Substitutions in a minibinder against a heme NO-binding domain-containing protein

The target is a heme NO-binding domain-containing protein from Bacteroidota.

Target sequence: MLYIKFNIQDSSKYQDFETLYEHMVKVRQPGFKFEDEEGPEFDWDGMTQAEVDKAVAKLSDFLDQAPEERRYIALIPAYVNEFLQSYLQKDNEKLGALGIQEVLSIFNYLEFDFEVDMDKLERINEHSGIVECSTGNYPFGGLERFLITLRAYSLTPTECFDGFNICEIEWTSNFEYNTTELPERTKTYLNRG

Starting binder sequence: SIDPEAYIDEAIELVEAGFTLPQAFEMVLDEISDPEDAYLMINAFLENAPRIRRAIYRRMRER

Predicted complex (target, then binder):
Amino acid sequence: MLYIKFNIQDSSKYQDFETLYEHMVKVRQPGFKFEDEEGPEFDWDGMTQAEVDKAVAKLSDFLDQAPEERRYIALIPAYVNEFLQSYLQKDNEKLGALGIQEVLSIFNYLEFDFEVDMDKLERINEHSGIVECSTGNYPFGGLERFLITLRAYSLTPTECFDGFNICEIEWTSNFEYNTTELPERTKTYLNRG
Amino acid sequence: SIDPEAYIDEAIELVEAGFTLPQAFEMVLDEISDPEDAYLMINAFLENAPRIRRAIYRRMRER
């Protein structure tokens, strides 16, 4: 079990995050497939060369589509996109001028490479919430990008359990934080039951 | 017969080198002279296109 506790600074942005959370739950369901990622179907038997050429052209057009970008644009608010772009620009020696493609690597993480089950998102009160996850995998893709995503929605992570330690999280800027392990709280937490 | 995964890996390397995914696909297809092997590779790209795009995004995230 993993968890992240966070402060809620803006109820409308928390609601925007709920929309992303529901998407993250949906895409992790067994057998889930995006409708816009299904390609053309071909019956190669008896095709002329002209028909084969047309089929290859259709496949090339299909490969040129950007379904991930369309989902990102439809799902992610502009203020979140701006925050995530700024996060990536903080290490600008490697990225240069940013485009949508670099931010799509974070979206790919949210959809797939954050290898957890999304168990629960709960607003505890007006000012705080918790997200709980489970993992059978170690490592599960790391927490940093997810913590930054929460920050993009003006949700400030203050504490997490990473599967080993309860840690306090102290943000020193928009994109930088320190963690402090809490061994006595970890022992109490692991011994509860 | 051919190993479609080897051609998929080559296409991903071509995308990393600056080609578009359709360009990389056509370049790999041009390497295959046997029509049945070409059909196998085309179907492999069709069936795996979402996974191929995700692999490209993962490599962008890592470098």
């Amino acid at each position: 079990m993993l968890y992240i506790k966070f402060n809620i600074q803006d109820s409308s942005k928390y609601q925007d995050f709920e929309t992303l959370y529901e998407h993250m739950v949906k895409v992790r369901q067994p057998g889930f497939k995006f409708e816009d990622e299904e390609g053309p179907e071909f019956d190669w038997d008896g095709m002329t060369q002209a028909e084969v050429d047309k089929a290859v052209a259709k496949l090339s057009d299909f490969l040129d589509q950007a379904p991930e970008e369309r989902r990102y644009i439809a799902l992610i608010p502009a203020y979140v996109n701006e925050f995530l772009q700024s996060y990536l620009q903080k290490d600008n020696e490697k990225l240069g001028a940013l485009g949508i493609q670099e931010v799509l690597s974070i979206f790919n993480y949210l959809e797939f490479d954050f290898e957890v089950d999304m168990d629960k998102l709960e607003r505890i009160n007006e000012h705080s919430g918790i997200v709980e996850c489970s993992t059978g995998n170690y490592p599960f893709g790391g927490l940093e990008r997810f913590l930054i995503t929460l920050r993009a929605y003006s949700l400030t992570p203050t504490e997490c359990f990473d599967g080993f330690n309860i840690c306090e999280i102290e943000w020193t800027s928009n994109f930088e934080y320190n963690t402090t392990e809490l061994p006595e709280r970890t022992k109490t937490y692991l011994n509860r039951g | 017969s051919i190993d479609p995964e080897a051609y998929i890996d080559e296409a991903i390397e071509l995308v990393e080198a600056g080609f578009t995914l359709p360009q990389a696909f056509e370049m790999v297809l041009d390497e295959i002279s046997d029509p049945e092997d070409a059909y196998l590779m085309i179907n492999a790209f069709l069936e795996n296109a979402p996974r191929i795009r995700r692999a490209i995004y993962r490599r962008m995230r890592e470098r």

None of these binders has been made or tested, and all structures and binding effects are computed.

In the first step, the R54F variant shows greatly reduced predicted binding, and the starting design remains the running best. Binder R54, in helix 3, lies against target F112. Phenylalanine might seem a natural partner for that ring, but the variant cannot be placed on the target with confidence. The site may need the flexibility or positive charge of arginine.

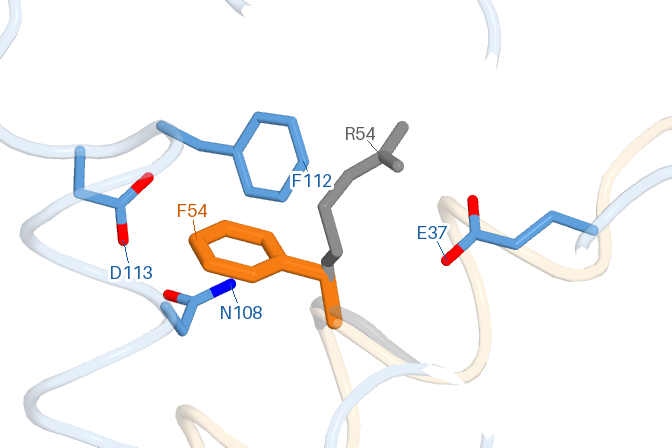
R54F, laid onto the earlier design's pose, near target E37, N108, F112 and D113, with the old side chain gray, the new one orange and target residues blue. These views use one predicted model apiece and draw its polar contacts as dashes; only those that persist from model to model count as bonds in the text.

If F25I is engineered into the binder, the target is expected to find it a looser partner, so F25 stays. From helix 2, its ring covers a hydrophobic patch formed by target V56, L59 and L63. No reliable complex emerges with isoleucine, whose shorter, branched side chain plausibly fails to span this surface.

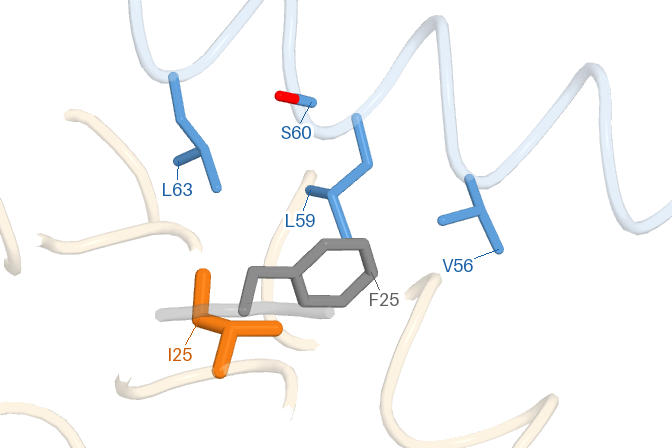
F25I beside target V56, L59, S60 and L63.

As a variant of the running best, N43D is predicted to be a stronger binder, and it is carried forward. Asparagine and aspartate at this helix 3 position both form a hydrogen bond with target W44. A charged carboxylate may be the better acceptor for the indole NH, although the contacts alone do not explain the gain.

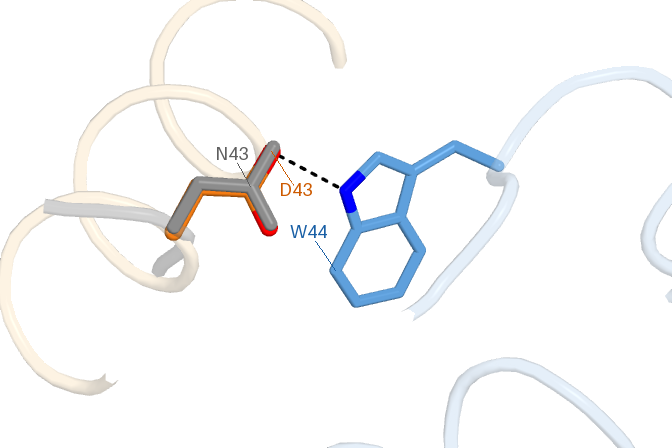
N43D beside target W44.

Following R63K, predicted affinity is roughly maintained, and the running best is unchanged. Binder R63, at the C-terminus, forms a salt bridge with target E102, whereas lysine finds no lasting partner. An ion pair at a mobile chain end probably contributes little.

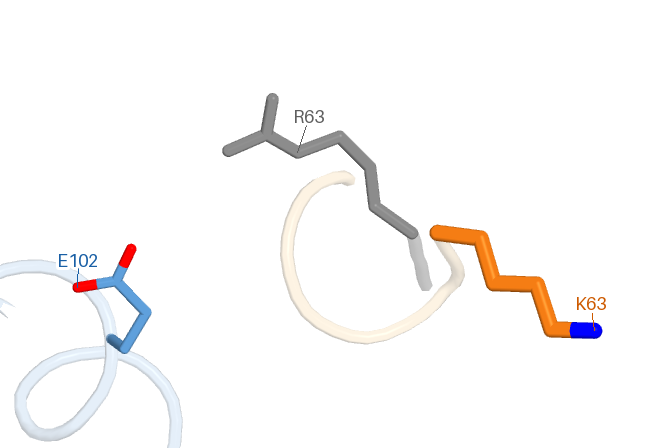
R63K beside target E102.

According to the structural model, P22G increases binding, and it joins N43D in the running best. Proline in binder helix 2 rests against target S60, L63 and D64, while glycine uses its backbone to hydrogen-bond with S60 and D64. Binder T20 also gains a hydrogen bond to target D64, and binder F25 and E26 settle against target S60, though binder L46 leaves target F42. Removing the proline ring frees a backbone NH and probably lets the helix approach more closely.

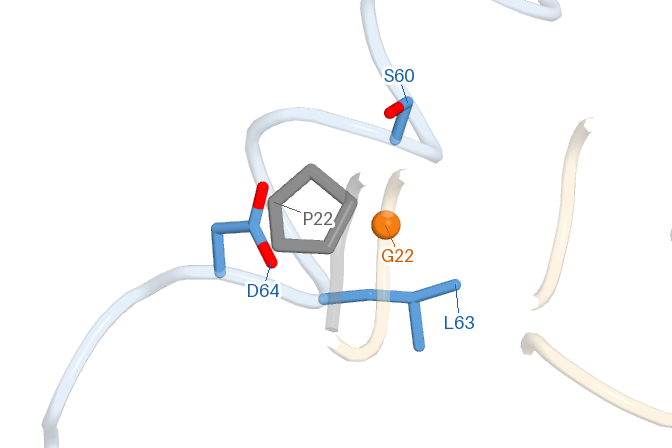
P22G beside target S60, L63 and D64.

The F25L variant shows reduced predicted binding and is set aside. Binder F25 now touches target V56, L59, S60 and L63, of which leucine retains only L63. Contacts also shift in helix 3, where binder A49 and R53 leave target F62, and R53 and Y57 make polar contacts with target E68. Taken with F25I, this step suggests that hydrophobicity is not enough and that the patch needs the breadth of a ring.

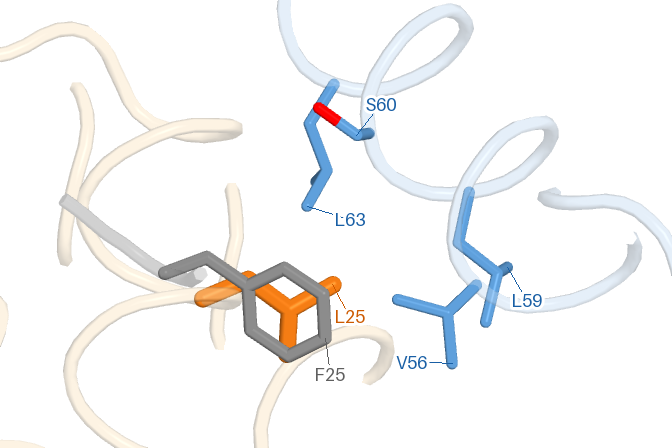
F25L beside target V56, L59, S60 and L63.

With R53T engineered into it, the binder is predicted to be a far looser partner, and R53 is retained. This helix 3 arginine donates a hydrogen bond to the backbone of target F62 and lies along P67. Threonine only contacts target E68, and binder R61 also loses its hydrogen bond to the backbone of target S105. Threonine is probably too short to replace the arginine, and its branched side chain is less suited to a helix.

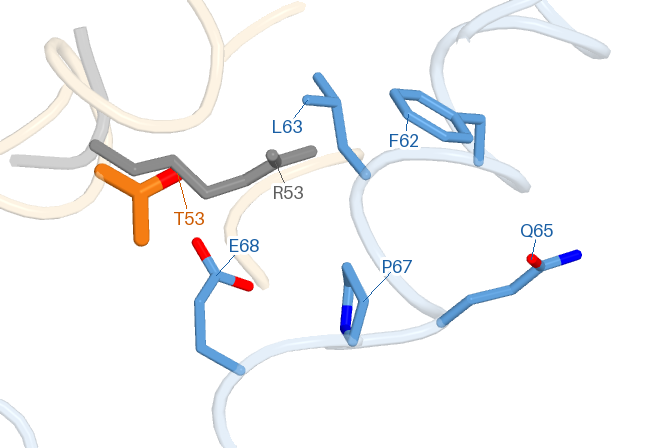
R53T beside target F62, L63, Q65, P67 and E68.

As a variant of the running best, T20N is modelled as an about equally effective binder and is not adopted. Binder T20, in the loop before helix 2, hydrogen-bonds to target D64, which asparagine only grazes. A new salt bridge between binder R54 and target E37, and contact between binder R61 and target Y109, may offset that loss.

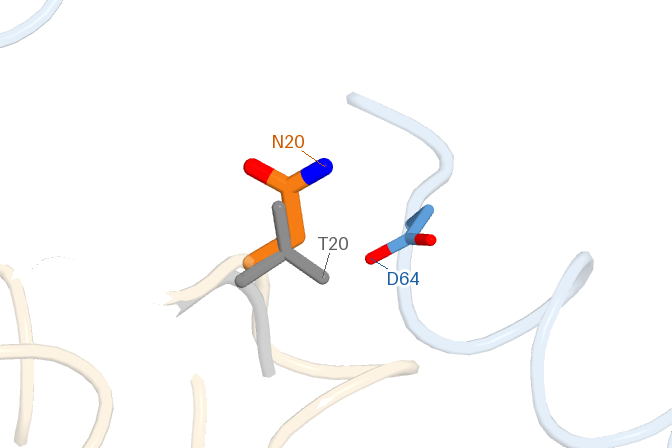
T20N beside target D64.

Computed affinity following A49Y decreases relative to the running best, so alanine stays. Binder A49, in helix 3, sits against target F62. Tyrosine reaches further, adding target L63 and P67 and a hydrogen bond to the backbone of Q65. However, binder R53 exchanges its hold on target F62 and P67 for a salt bridge with E68, and binder D43 loses its hydrogen bond to target W44. The large ring appears to gain its contacts at the expense of more useful ones.

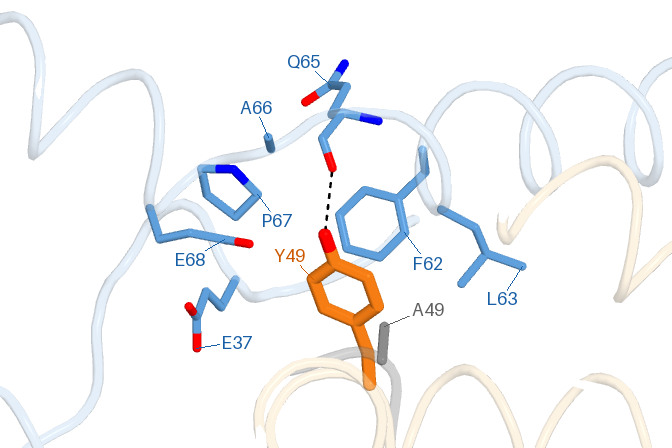
A49Y beside target F62, L63, Q65, P67 and E68.

In the structural model, Y57H leaves binding essentially unaffected, and the running best keeps tyrosine. From helix 3, binder Y57 contacts target E68, L104 and N108, and histidine trades E68 for S105. Binder R61 meanwhile loses its salt bridge with target D113 and its hydrogen bond to the S105 backbone, which suggests that these bring little net benefit.

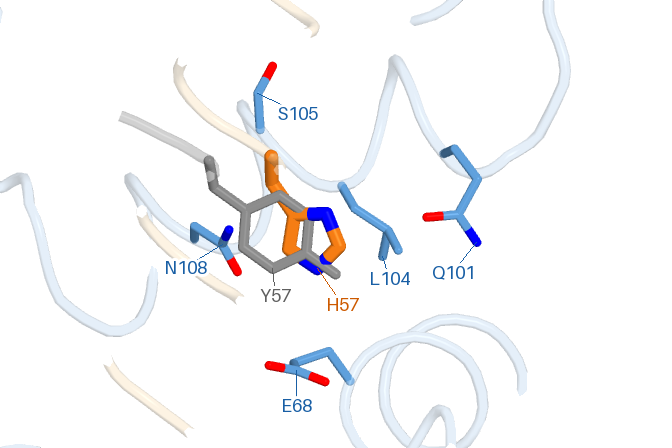
Y57H beside target E68, L104, S105 and N108.

The L29M variant shows much the same predicted binding and is not carried forward. Either side chain at this helix 2 position meets target V56, as befits a conservative hydrophobic substitution. Changes elsewhere may cancel: binder I42 and L46 pack more extensively, while binder D43 loses its hydrogen bond to target W44 and binder A49 parts from target F62.

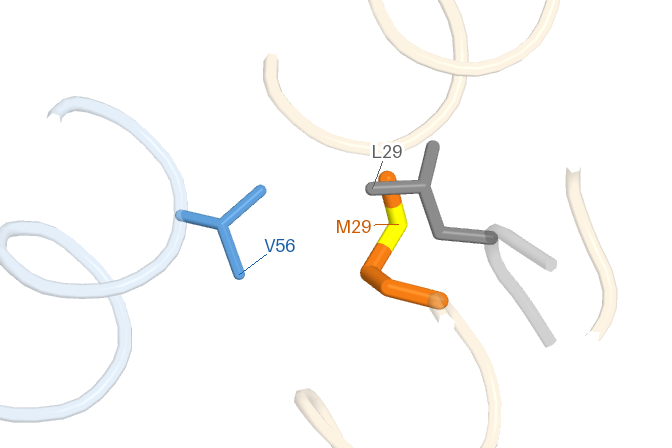
L29M beside target V56.

If Y57W is introduced, the binder is expected to be about as tight a partner as before, and tyrosine again stays. Tryptophan keeps the contact with target L104, gives up E68 and N108, and reaches Q101. All three rings tried here touch target L104, so that shared contact may matter more than the identity of the ring.

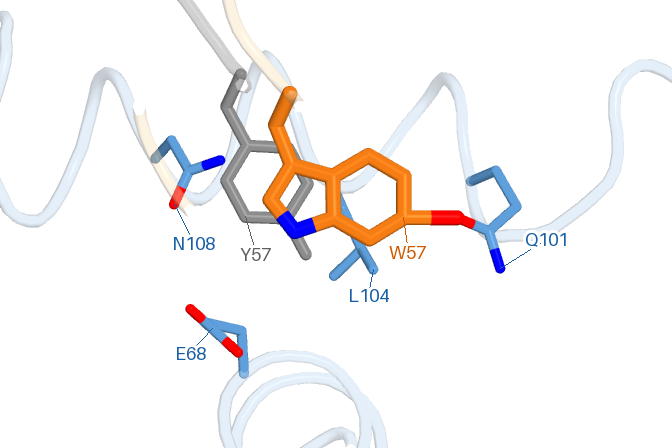
Y57W beside target E68, Q101, L104 and N108.

As a variant of the running best, R61G is a stronger predicted binder and is carried forward. Binder R61, near the end of helix 3, forms a salt bridge with target D113 and a hydrogen bond to the S105 backbone, but it also lies close to the positively charged target R145. Glycine hardly reaches S105 or R145. Elsewhere, binder F45 now meets target L63, and binder Y57 hydrogen-bonds to target E68. Relief of repulsion or crowding plausibly outweighs the lost bonds.

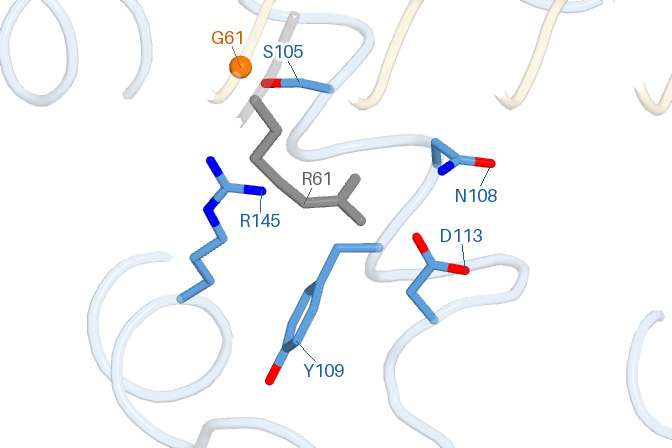
R61G beside target S105, N108, Y109, D113 and R145.

Following L46A, predicted affinity increases, and the variant becomes the running best. Binder L46, in helix 3, contacts G39 and P40 in a target loop, as well as target L59 and F62. Alanine retains only L59. Farther along, binder M60 gains contact with target Q101, while binder Y57 and R63 lose their polar links to target E68 and E102, respectively. The contacts do not readily explain the gain, though leucine may crowd the loop.

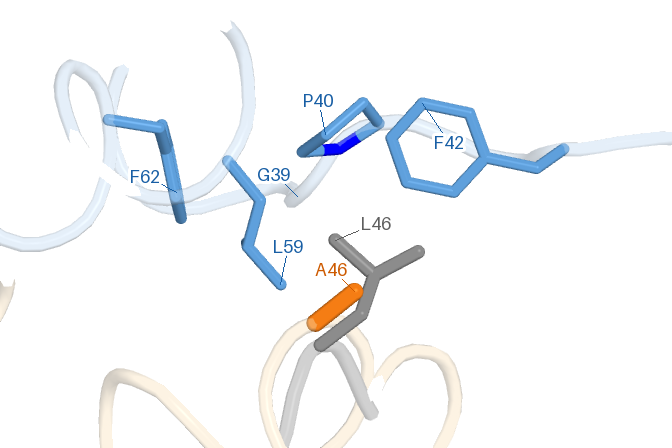
L46A beside target G39, P40, F42, L59 and F62.

According to the structural model, G22W decreases binding, so glycine is kept. The backbone hydrogen bonds from binder G22 to target S60 and D64 disappear, and tryptophan merely brushes L63 and D64. Binder T20 and E26 lose their hydrogen bonds to the same stretch, and binder F25 lifts off target S60. As with proline, a side chain here seems to obstruct close approach.

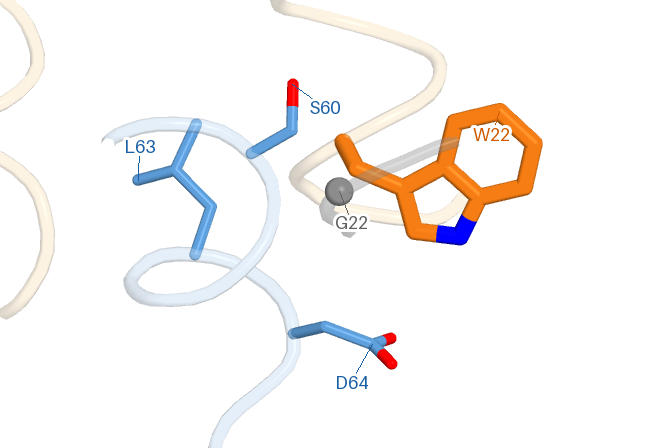
G22W beside target S60, L63 and D64.

The best design of the series is P22G/N43D/L46A/R61G. It is predicted to bind far better than the starting design, and its interface is modelled with confidence.

Final binder sequence: SIDPEAYIDEAIELVEAGFTLGQAFEMVLDEISDPEDAYLMIDAFAENAPRIRRAIYRRMGER

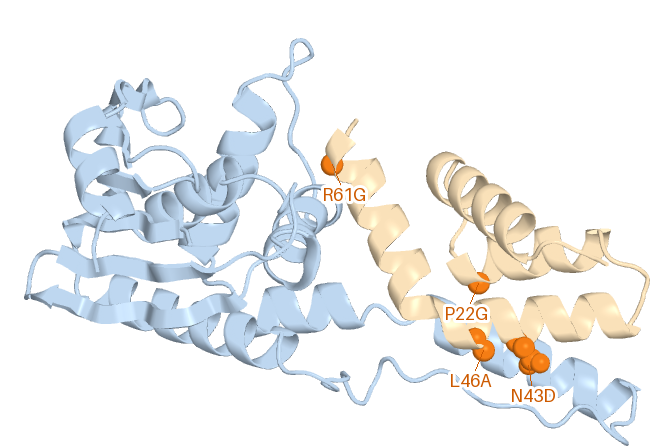
The final complex, with the target pale blue, the binder pale orange and the substitutions P22G/N43D/L46A/R61G as orange spheres.

Against this target, the predictions favor a binder whose helix 2 sits close to the target helix running from V56 to D64. Of the residues tried, glycine serves best at binder position 22, where its backbone bonds to target S60 and D64, and phenylalanine at 25, where it covers target V56, L59 and L63. In binder helix 3, they favor aspartate at 43 facing target W44, arginine at 53 reaching the target backbone around F62, and arginine at 54 beside target F112. Small residues are preferred at binder positions 46, 49 and 61, while positions 20, 29, 57 and 63 tolerate the broadly similar side chains tried. The predictions argue against bulk at binder position 22 or 49, aliphatic replacements for F25, the loss of R53 or R54, and a long, positively charged side chain next to target R145, even one that makes a salt bridge.